Side-chain changes in a 90-residue minibinder against a MarR-type transcription regulator domain

The binder covers a mostly helical surface of the target, where leucine, valine and alanine side chains sit among arginines and a few acids, with a short loop crossing the middle. The target is an HTH marR-type domain-containing protein from Hyphomicrobiales, a family best known for DNA-binding transcription regulators. Nothing here is measured: the structures are computed, and each effect on binding is called from a structure prediction model's own rating of the interface.

Target sequence: MPAKTSKRRITTSAESPPPLNLGWLGGTIGFNLRIAQEASVRTYLRSVADTGTLQWRFAILALINENPGLTQAALGKAIKRDTSSLTPALDDLCNRGLVTRIRPEHDRRSYELRLTARGKTTMEQLKAKVQAHEEELDRLITKDQRTRLIQTLRQIAAGISPEE
Starting binder sequence: MYEELKELYEALKNGMSFDEFKKEFRDFVKENLDDDKYDDFMEEFDYLLAIEPDDTAKEAVYYIIFFLSYVEEFYGGDYSEGKEELKKLL

This is the structural model for those sequences.
Amino acid sequence: MPAKTSKRRITTSAESPPPLNLGWLGGTIGFNLRIAQEASVRTYLRSVADTGTLQWRFAILALINENPGLTQAALGKAIKRDTSSLTPALDDLCNRGLVTRIRPEHDRRSYELRLTARGKTTMEQLKAKVQAHEEELDRLITKDQRTRLIQTLRQIAAGISPEE
Amino acid sequence: MYEELKELYEALKNGMSFDEFKKEFRDFVKENLDDDKYDDFMEEFDYLLAIEPDDTAKEAVYYIIFFLSYVEEFYGGDYSEGKEELKKLL
């Protein structure tokens, strides 16, 4: 034991439990994805707490921002959400003045989603907070690991087609 | 709204277990949101409430700030003063 120095205190969590032996569970992709996702959602919440913007609502704003004129059907496919959940979310975003539905005068067959000026400002503020969160994650892994991780996650998601 | 949530935070600081805090917070959210908004809000929070954080008091502050901000966005109101007071506890 190192020599005791009185009054030294470590300001880490005093409630950390000892590590458990995960056994075969610790080697499964599913368990590790769930643990990582739950940690990511918690960190997202902390990063954007004063905005009240749920992670999937941020995804909606981000996709509309990058794809002006995106239809609701295309959005739903991209975020894996059916109409029963997506329509109320879009109605709420429209009512909050962040998103508008536009039917172009020259093409009356479809509605296009666009961010309003307030929506663009909100999206940029959220993006900055999310980027700070991503920088914290970047300190945990190398850039090569990050690239391979994203590619691997996309491969898994594409290979497991969700049922509707 | 803010006063009740501040009292819940103080109860946590004064010995309420984090499990009881989570139950009371969930009940408060349910009492103050329409059913569809409660389901929407809890879609993410159910996962968070299943995990023990390193610092329960600070996590509770984030939950409360997020909820107050969610209420502002969907129901209106202005909790900025209360949220700034809560941020001082982080």
């Amino acid at each position: 034991m190192p020599a005791k120095t009185s009054k030294r205190r470590i300001t880490t969590s005093a409630e950390s439990p000892p590590p458990l032996n995960l056994g075969w569970l610790g080697g499964t992709i599913g368990f590790n994805l769930r643990i990582a996702q739950e940690a990511s959602v918690r960190t997202y919440l902390r990063s954007v707490a004063d905005t009240g913007t749920l992670q999937w609502r941020f995804a909606i704003l981000a996709l509309i921002n990058e794809n002006p004129g995106l239809t609701q059907a295309a959005l739903g496919k991209a975020i894996k959400r059916d109409t029963s959940s997506l329509t109320p979310a879009l109605d709420d975003l429209c009512n909050r003045g962040l998103v508008t539905r536009i039917r172009p005068e020259h093409d009356r067959r479809s509605y296009e989603l666009r961010l309003t000026a307030r929506g663009k400002t909100t999206m940029e503020q959220l993006k900055a907070k999310v980027q700070a969160h991503e920088e914290e994650l970047d300190r945990l892994i190398t850039k090569d690991q990050r690239t391979r991780l994203i590619q691997t996650l996309r491969q898994i998601a594409a290979g497991i087609s969700p049922e509707e | 709204m803010y006063e009740e949530l501040k009292e819940l935070y103080e109860a946590l600081k004064n010995g309420m277990s984090f499990d009881e805090f989570k139950k009371e917070f969930r009940d408060f959210v349910k009492e103050n949101l329409d059913d569809d908004k409660y389901d929407d809000f809890m879609e993410e929070f159910d996962y968070l409430l299943a995990i023990e954080p390193d610092d329960t008091a600070k996590e509770a502050v984030y939950y409360i700030i997020f909820f107050l901000s969610y209420v502002e966005e969907f129901y209106g109101g202005d909790y900025s003063e209360g949220k700034e007071e809560l941020k001082k506890l982080l």

On the target, the patch runs along the helix from Gln37 to Thr51, through the loop at Gly52 to Leu54, and on to Gln55, Trp56 and Arg57. Arg81 and the stretch from Ser84 to Arg96 complete it. The starting binder meets it mainly with helices 3 and 4. Helix 3 brings acids (Asp40, Glu43, Glu44) to the target's polar and positive groups, and helix 4 lays Phe66 over target Leu45, Ala49 and Leu54. This binder is the first working design; a change is carried forward only when a mutant is predicted to bind better.

The first mutant carries E44A, in the middle of helix 3, and is predicted to weaken binding. In the working design, the Glu44 side chain packs against target Leu54 and Gln55 and hydrogen-bonds to the backbone of Gln55. Ala44 keeps only a faint touch on Leu54, probably because it is too short and has no polar group to offer. The working design stays as it was.

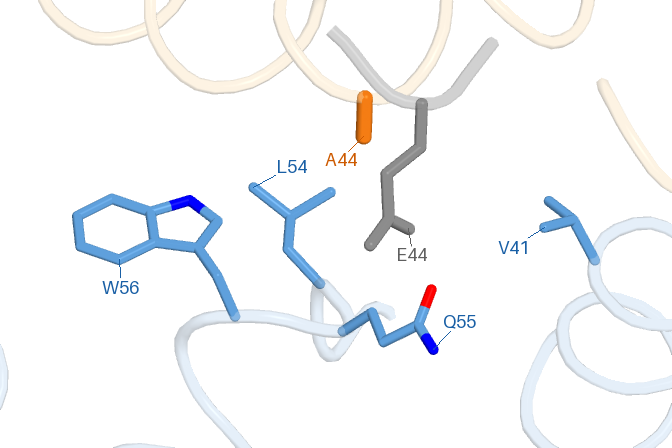
Binder change E44A in orange over the old side chain in gray, with target Val41, Leu54, Gln55 and Trp56 in blue. In every panel, a dashed line is a polar contact in that particular model; a bond that most other predictions lack is treated as absent in the text.

The D40L mutant, also on helix 3, is scored against the working design, and its predicted binding is judged equivalent. Asp40 hydrogen-bonds to target Trp56 and forms a salt bridge with Arg57. Leu40 gives up both and packs on target Pro88 and Ala89 instead, a greasy contact that may offset the polar loss. The change is not kept.

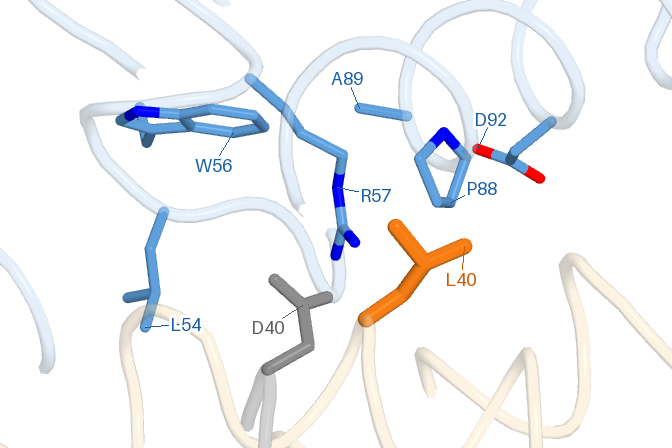
Binder change D40L beside target Leu54, Trp56, Arg57, Pro88, Ala89 and Asp92.

With E73L, near the end of helix 4, predicted binding comes out about equal to that of the working design. Glu73 packs on target Arg96 and forms a salt bridge with it. Leu73 replaces this with light touches on Thr51, Gly52, Thr53 and Arg96. The contacts alone don't show why so little changes, and Glu73 stays.

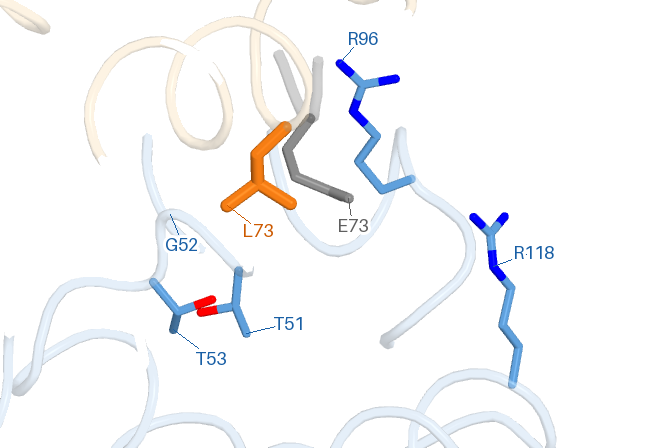
Binder change E73L beside target Thr51, Gly52, Thr53, Arg96 and Arg118.

The next mutant combines D36F and L48V on helix 3 with E73N on helix 4, and is predicted to improve binding. Asp36 has no steady partner, whereas Phe36 packs on target Pro88. Val48 keeps Leu45 but loses the packing Leu48 had on Val41 and Arg42. Asn73 trades the salt bridge for side-chain hydrogen bonds to the backbone of Thr51 and Gly52, while still packing on Arg96. New contacts at 36 and 73 may both help, but the three changes were made together and can't be ranked. All three enter the working design.

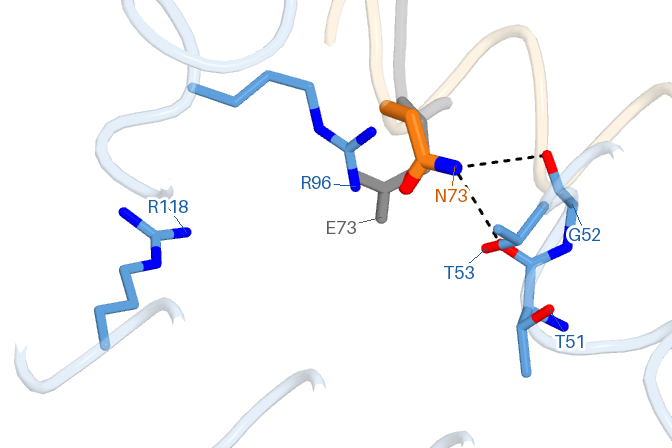
Binder change E73N, one of three in this mutant, beside target Thr51, Gly52, Thr53, Arg96 and Arg118.

The mutant with F36W, F41L and E44L, all on helix 3, is scored against the new working design, and its predicted binding is judged far worse. Before the changes, Phe36 packs on target Pro88, Phe41 grazes Leu54, and Glu44 also hydrogen-bonds to the backbone of Trp56. Afterwards the model finds no dependable placement for the binder, so no new contacts can be read. Leu44 cannot make Glu44's hydrogen bonds, which may contribute, but the three effects are not separable. None is kept.

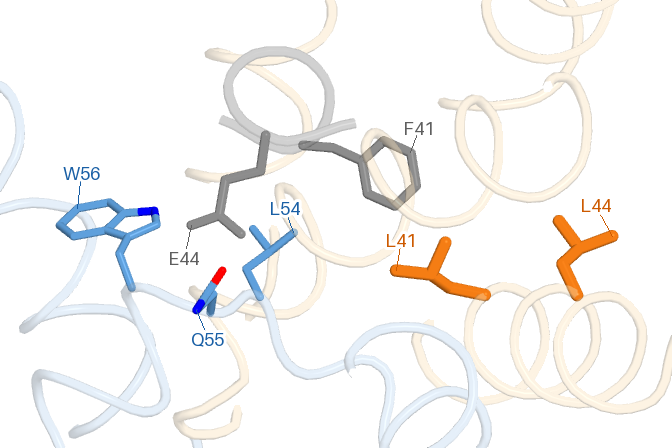
Binder changes E44L and F41L, laid onto the earlier design's pose, near target Leu54, Gln55 and Trp56.

With E44R, predicted binding comes out far weaker than for the working design. Glu44's packing and its hydrogen bonds to the backbone of target Gln55 and Trp56 give way to an arginine close to target Arg81. Two positive charges near each other likely repel. Elsewhere the binder gains contacts, including a salt bridge from Glu59 to target Arg42, yet these do not make up the loss. Glu44 remains.

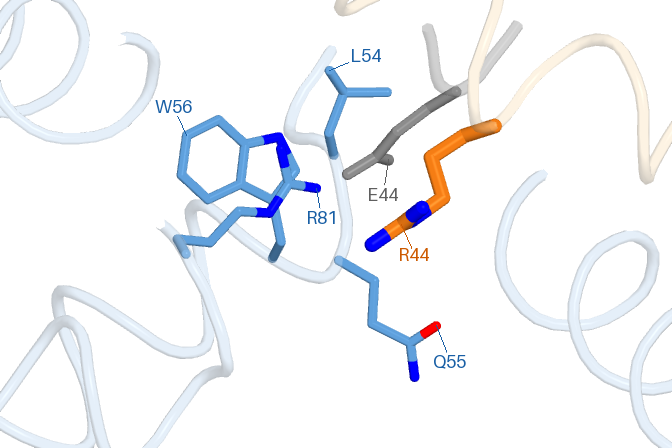
Binder change E44R beside target Leu54, Gln55, Trp56 and Arg81.

The F45I change, on helix 3, is predicted to improve binding. Phe45 packs on target Leu45; Ile45 hardly reaches it. Around it, Val48 picks up packing on target Arg42 and Phe66 on Val48, while binder Ile51 lets go of Glu38 and Arg42. This mixed exchange doesn't clearly explain the gain. Ile45 joins the working design.

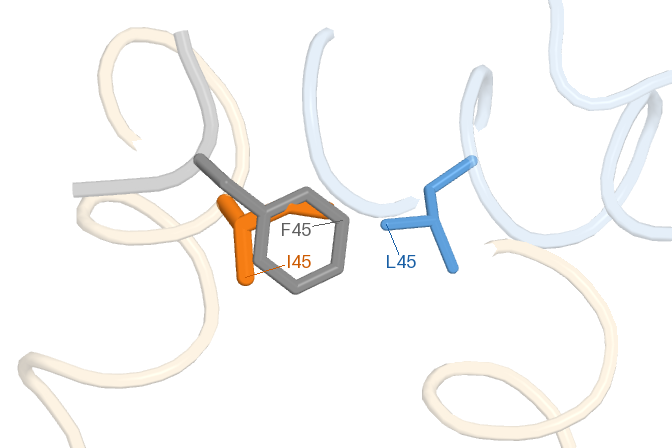
Binder change F45I beside target Leu45.

The mutant with F36I and E43H on helix 3 and Y62L on helix 4 is scored against the working design, and its predicted binding is judged far worse. Ile36 holds target Pro88 but loses Ser85. His43 swaps a salt bridge with Arg81 for a hydrogen bond and packing. Leu62 still packs on Leu45 and Arg46, as Tyr62 did. The weaker charge pairing at 43 is one possible cause, though the changes can't be told apart. The working design is unchanged.

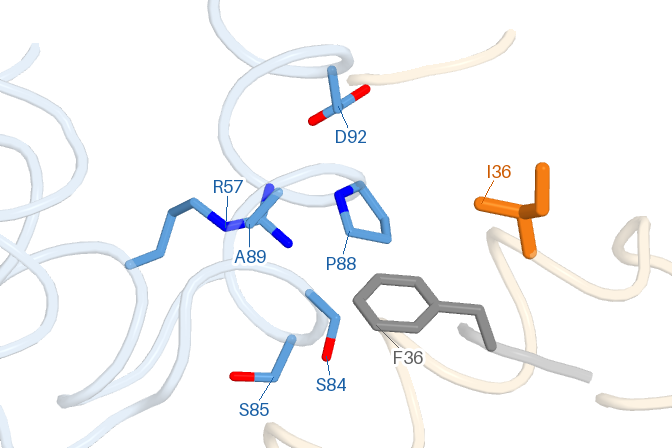
Binder change F36I, one of three in this mutant, beside target Arg57, Ser84, Ser85, Pro88, Ala89 and Asp92.

With E44V, predicted binding comes out far weaker than for the working design. Glu44 again starts with packing on target Leu54 and Gln55 and hydrogen bonds to the backbone of Gln55 and Trp56. With Val44 the model no longer settles on a reliable complex. Valine's side chain can't hydrogen-bond, which likely matters here. Glu44 stays.

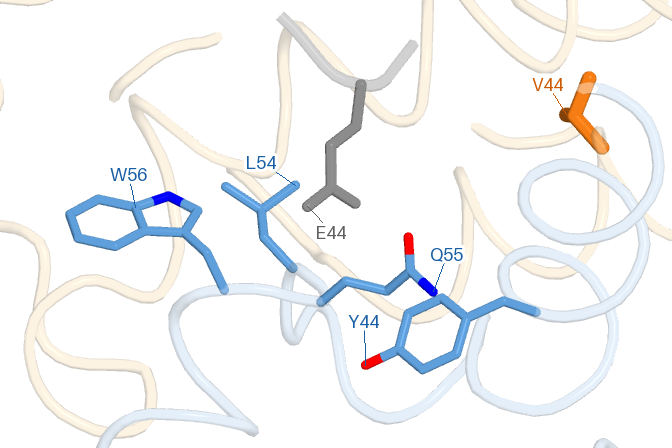
Binder change E44V, laid onto the earlier design's pose, near target Tyr44, Leu54, Gln55 and Trp56.

The D40I mutant is predicted to weaken binding by a large margin. Asp40 now packs on target Leu54 and Trp56 as well as hydrogen-bonding to Trp56 and pairing with Arg57. Ile40 only brushes Trp56, Arg57 and Pro88, and binder Lys37 loses its salt bridge with target Asp92. An uncharged side chain cannot pair with Arg57, a likely part of the cost. D40L, tried in the starting binder, had found new packing that Ile40 does not. Asp40 is retained.

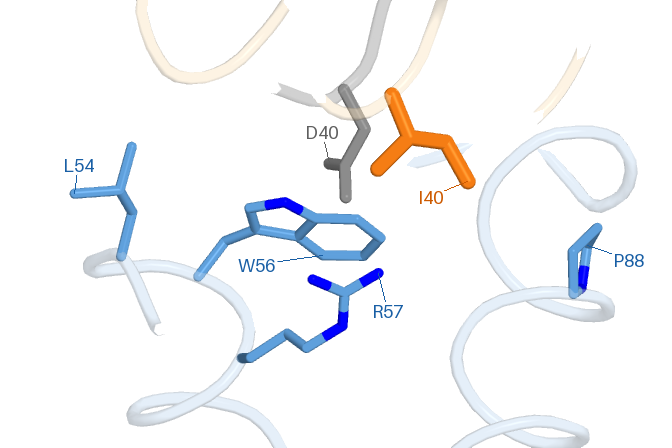
Binder change D40I beside target Leu54, Trp56, Arg57 and Pro88.

The E59I mutant, on helix 4, is scored against the working design, and its predicted binding is judged worse. Glu59 forms a salt bridge with target Arg46; Ile59 merely grazes Leu45. Binder Ile51 regains packing on Glu38 and Arg42, but that isn't enough. Losing a negative charge opposite an arginine is the likely reason. Glu59 is kept.

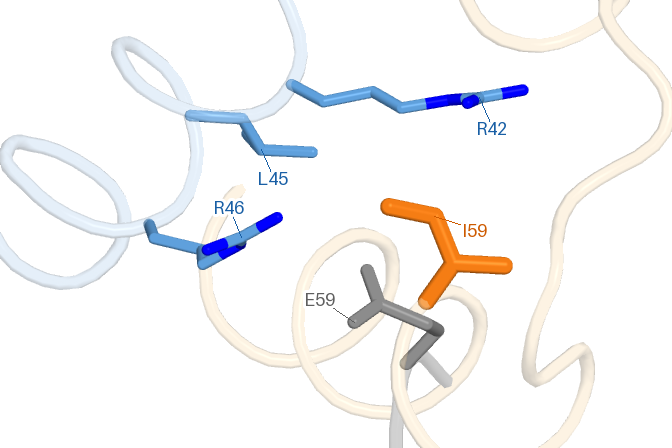
Binder change E59I beside target Arg42, Leu45 and Arg46.

With E59Q, predicted binding comes out weaker than for the working design. Gln59 is close to glutamate in size and still reaches target Arg46, but through a hydrogen bond rather than a salt bridge. The backbone hydrogen bond from Val48 to target Arg42 also disappears. The result suggests that charge at 59 matters, beyond reach alone. Glu59 stays in place.

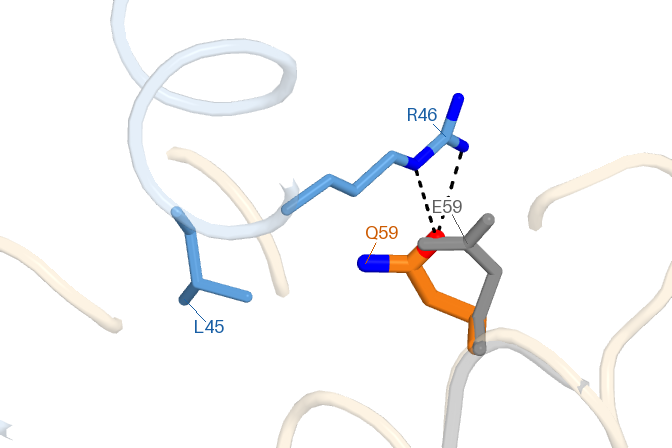
Binder change E59Q beside target Leu45 and Arg46.

The mutant with D40E, E44F and Y47K, all on helix 3, is predicted to bind far more weakly. The working design has Asp40 on Leu54, Trp56 and Arg57, Glu44 on Leu54, Gln55 and Trp56, and Tyr47 packed against Gln37, Glu38 and Val41, all on the target. With the changes, no trustworthy arrangement emerges. Phe44 lacks the acid that Glu44 uses, a plausible contributor, but the blame can't be divided. None is carried forward.

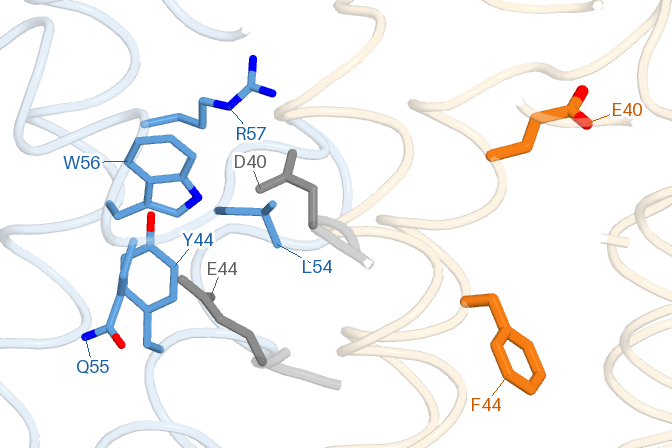
Binder changes E44F and D40E, laid onto the earlier design's pose, near target Tyr44, Leu54, Gln55, Trp56 and Arg57.

The F41R mutant, on helix 3, is scored against the working design, and its predicted binding is judged far worse. Phe41 has only a light touch on target Leu54. Arg41 forms a salt bridge with target Asp92, but the whole binder shifts: Lys37 loses that same partner, Phe36 leaves Pro88, and Asp40 drops its hydrogen bond to Trp56. The new charge pair probably comes at the expense of established contacts. Phe41 remains.

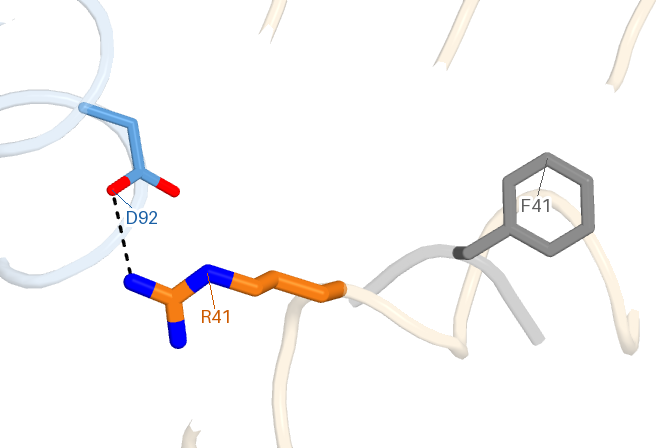
Binder change F41R, with the old binder laid onto the new pose, beside target Asp92.

With S69Y, on helix 4, predicted binding comes out far weaker than for the working design. Ser69 hydrogen-bonds to the backbone of target Asp50 and packs on Asp50 and Thr51. Tyr69 keeps the packing but not the hydrogen bond, and contacts from Asp40, Glu44 and Val48 are lost elsewhere. Tyrosine's bulk is a likely problem where a small side chain fitted. Ser69 stays.

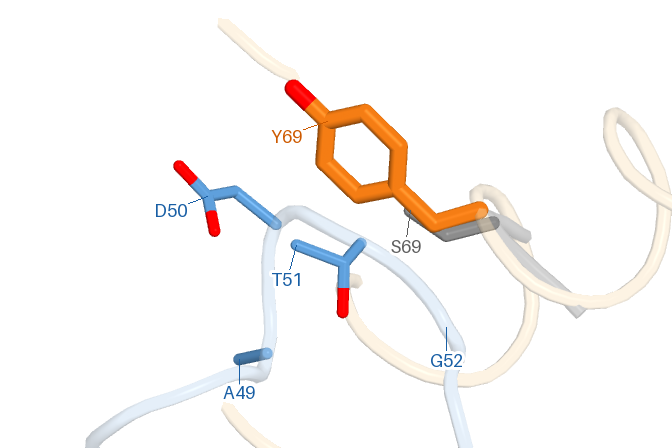
Binder change S69Y beside target Ala49, Asp50, Thr51 and Gly52.

The I51E change, in the loop after helix 3, is predicted to improve binding. Ile51 barely meets target Arg42. Glu51 hydrogen-bonds to Arg42 through its backbone, while its side chain lies near target Glu38, a like charge that should not help. The contacts therefore leave the gain largely unexplained. Glu51 enters the working design.

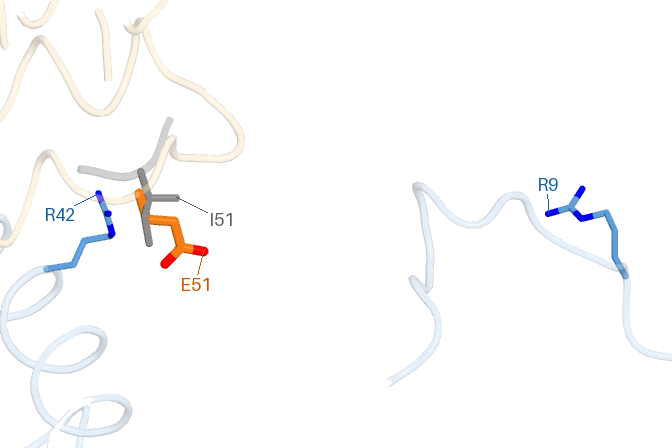
Binder change I51E beside target Arg9 and Arg42.

The mutant with E43R and Y47L on helix 3 and E59A on helix 4 is scored against the updated working design, and its predicted binding is judged far worse. It gives up acids that pair with target Arg81 and Arg46, and a tyrosine that packs on Gln37, Glu38 and Val41. The model offers no firm pose in return. Removing two negative charges that face arginines is a likely factor, but the shares are unknown. The working design stands.

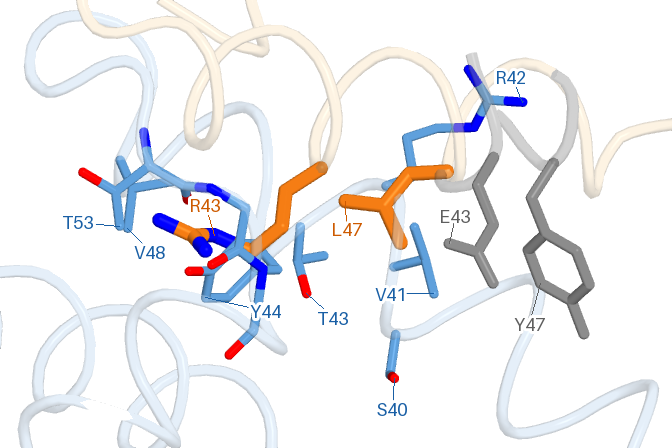
Binder changes Y47L and E43R, laid onto the earlier design's pose, near target residues from Ser40 to Tyr44, Val48 and Thr53 to Gln55.

With D40E on helix 3, E51Y in the loop and Y63F on helix 4, predicted binding comes out about equal to that of the working design. Glu40 keeps the hydrogen bond to target Trp56 and the salt bridge with Arg57, as expected from its shared charge. Tyr51 keeps the backbone hydrogen bond to Arg42, and Phe63 loses Tyr63's packing on Leu45. Small effects could be cancelling. The changes are not adopted.

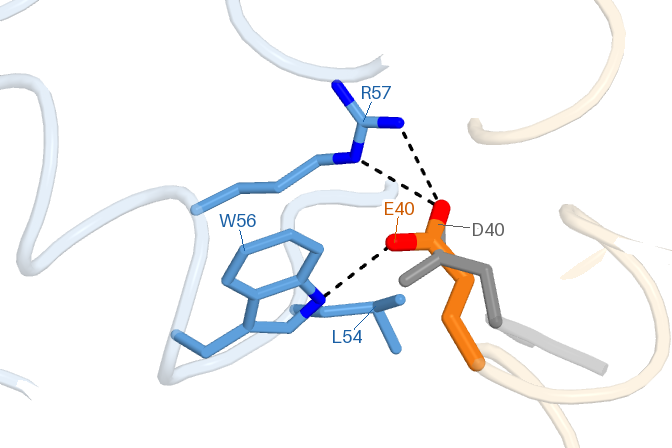
Binder change D40E, one of three in this mutant, beside target Leu54, Trp56 and Arg57.

The working design at this point is the overall best, and is predicted to bind far better than the starting binder. It differs by D36F, F45I, L48V, I51E and E73N.

Final binder sequence: MYEELKELYEALKNGMSFDEFKKEFRDFVKENLDDFKYDDFMEEIDYVLAEEPDDTAKEAVYYIIFFLSYVENFYGGDYSEGKEELKKLL

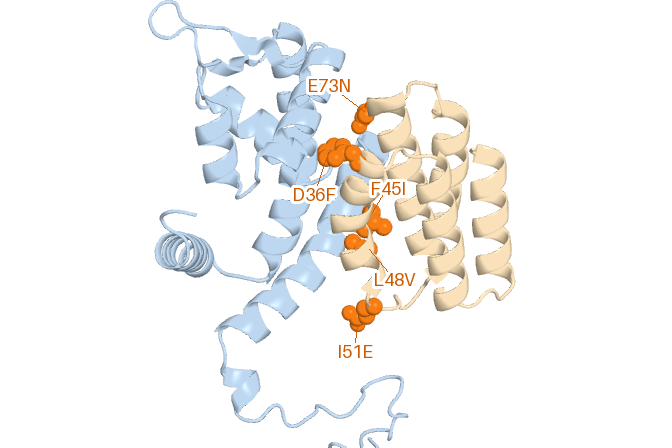
The whole final complex, with the target in pale blue, the binder in pale orange and the side chains that differ from the start as orange spheres.

For this target, the predictions most clearly favor glutamate at binder position 44, where it packs on Leu54 and Gln55 and hydrogen-bonds to the backbone beside them. Alanine, valine and arginine each lose on their own there, and both mutants with leucine or phenylalanine fail too, though in company. Position 59 wants a negative charge for Arg46, since neither isoleucine nor glutamine replaces it. Position 40 favors an acid near Trp56 and Arg57: isoleucine costs much, leucine was neutral in the starting binder, and glutamate appears in one neutral and one losing combination. Glu43 opposite Arg81 looks worth keeping, but it was never changed alone.

Position 69 favors a small, polar serine over tyrosine, and position 41 should not become arginine. Isoleucine at 45 and glutamate at 51 are each favored alone, for reasons the contacts leave open. Phe36 against Pro88, Val48, and Asn73 reaching the loop backbone come recommended only as a group. The surface thus appears to want acids facing its arginines, side chains that can hydrogen-bond to its exposed backbone, and hydrophobic packing around Leu45 and Leu54, where Phe66 sits untested. What to avoid is positive charge near Arg81, bulk at 69, and trading the acids at 44 or 59 for greasy side chains.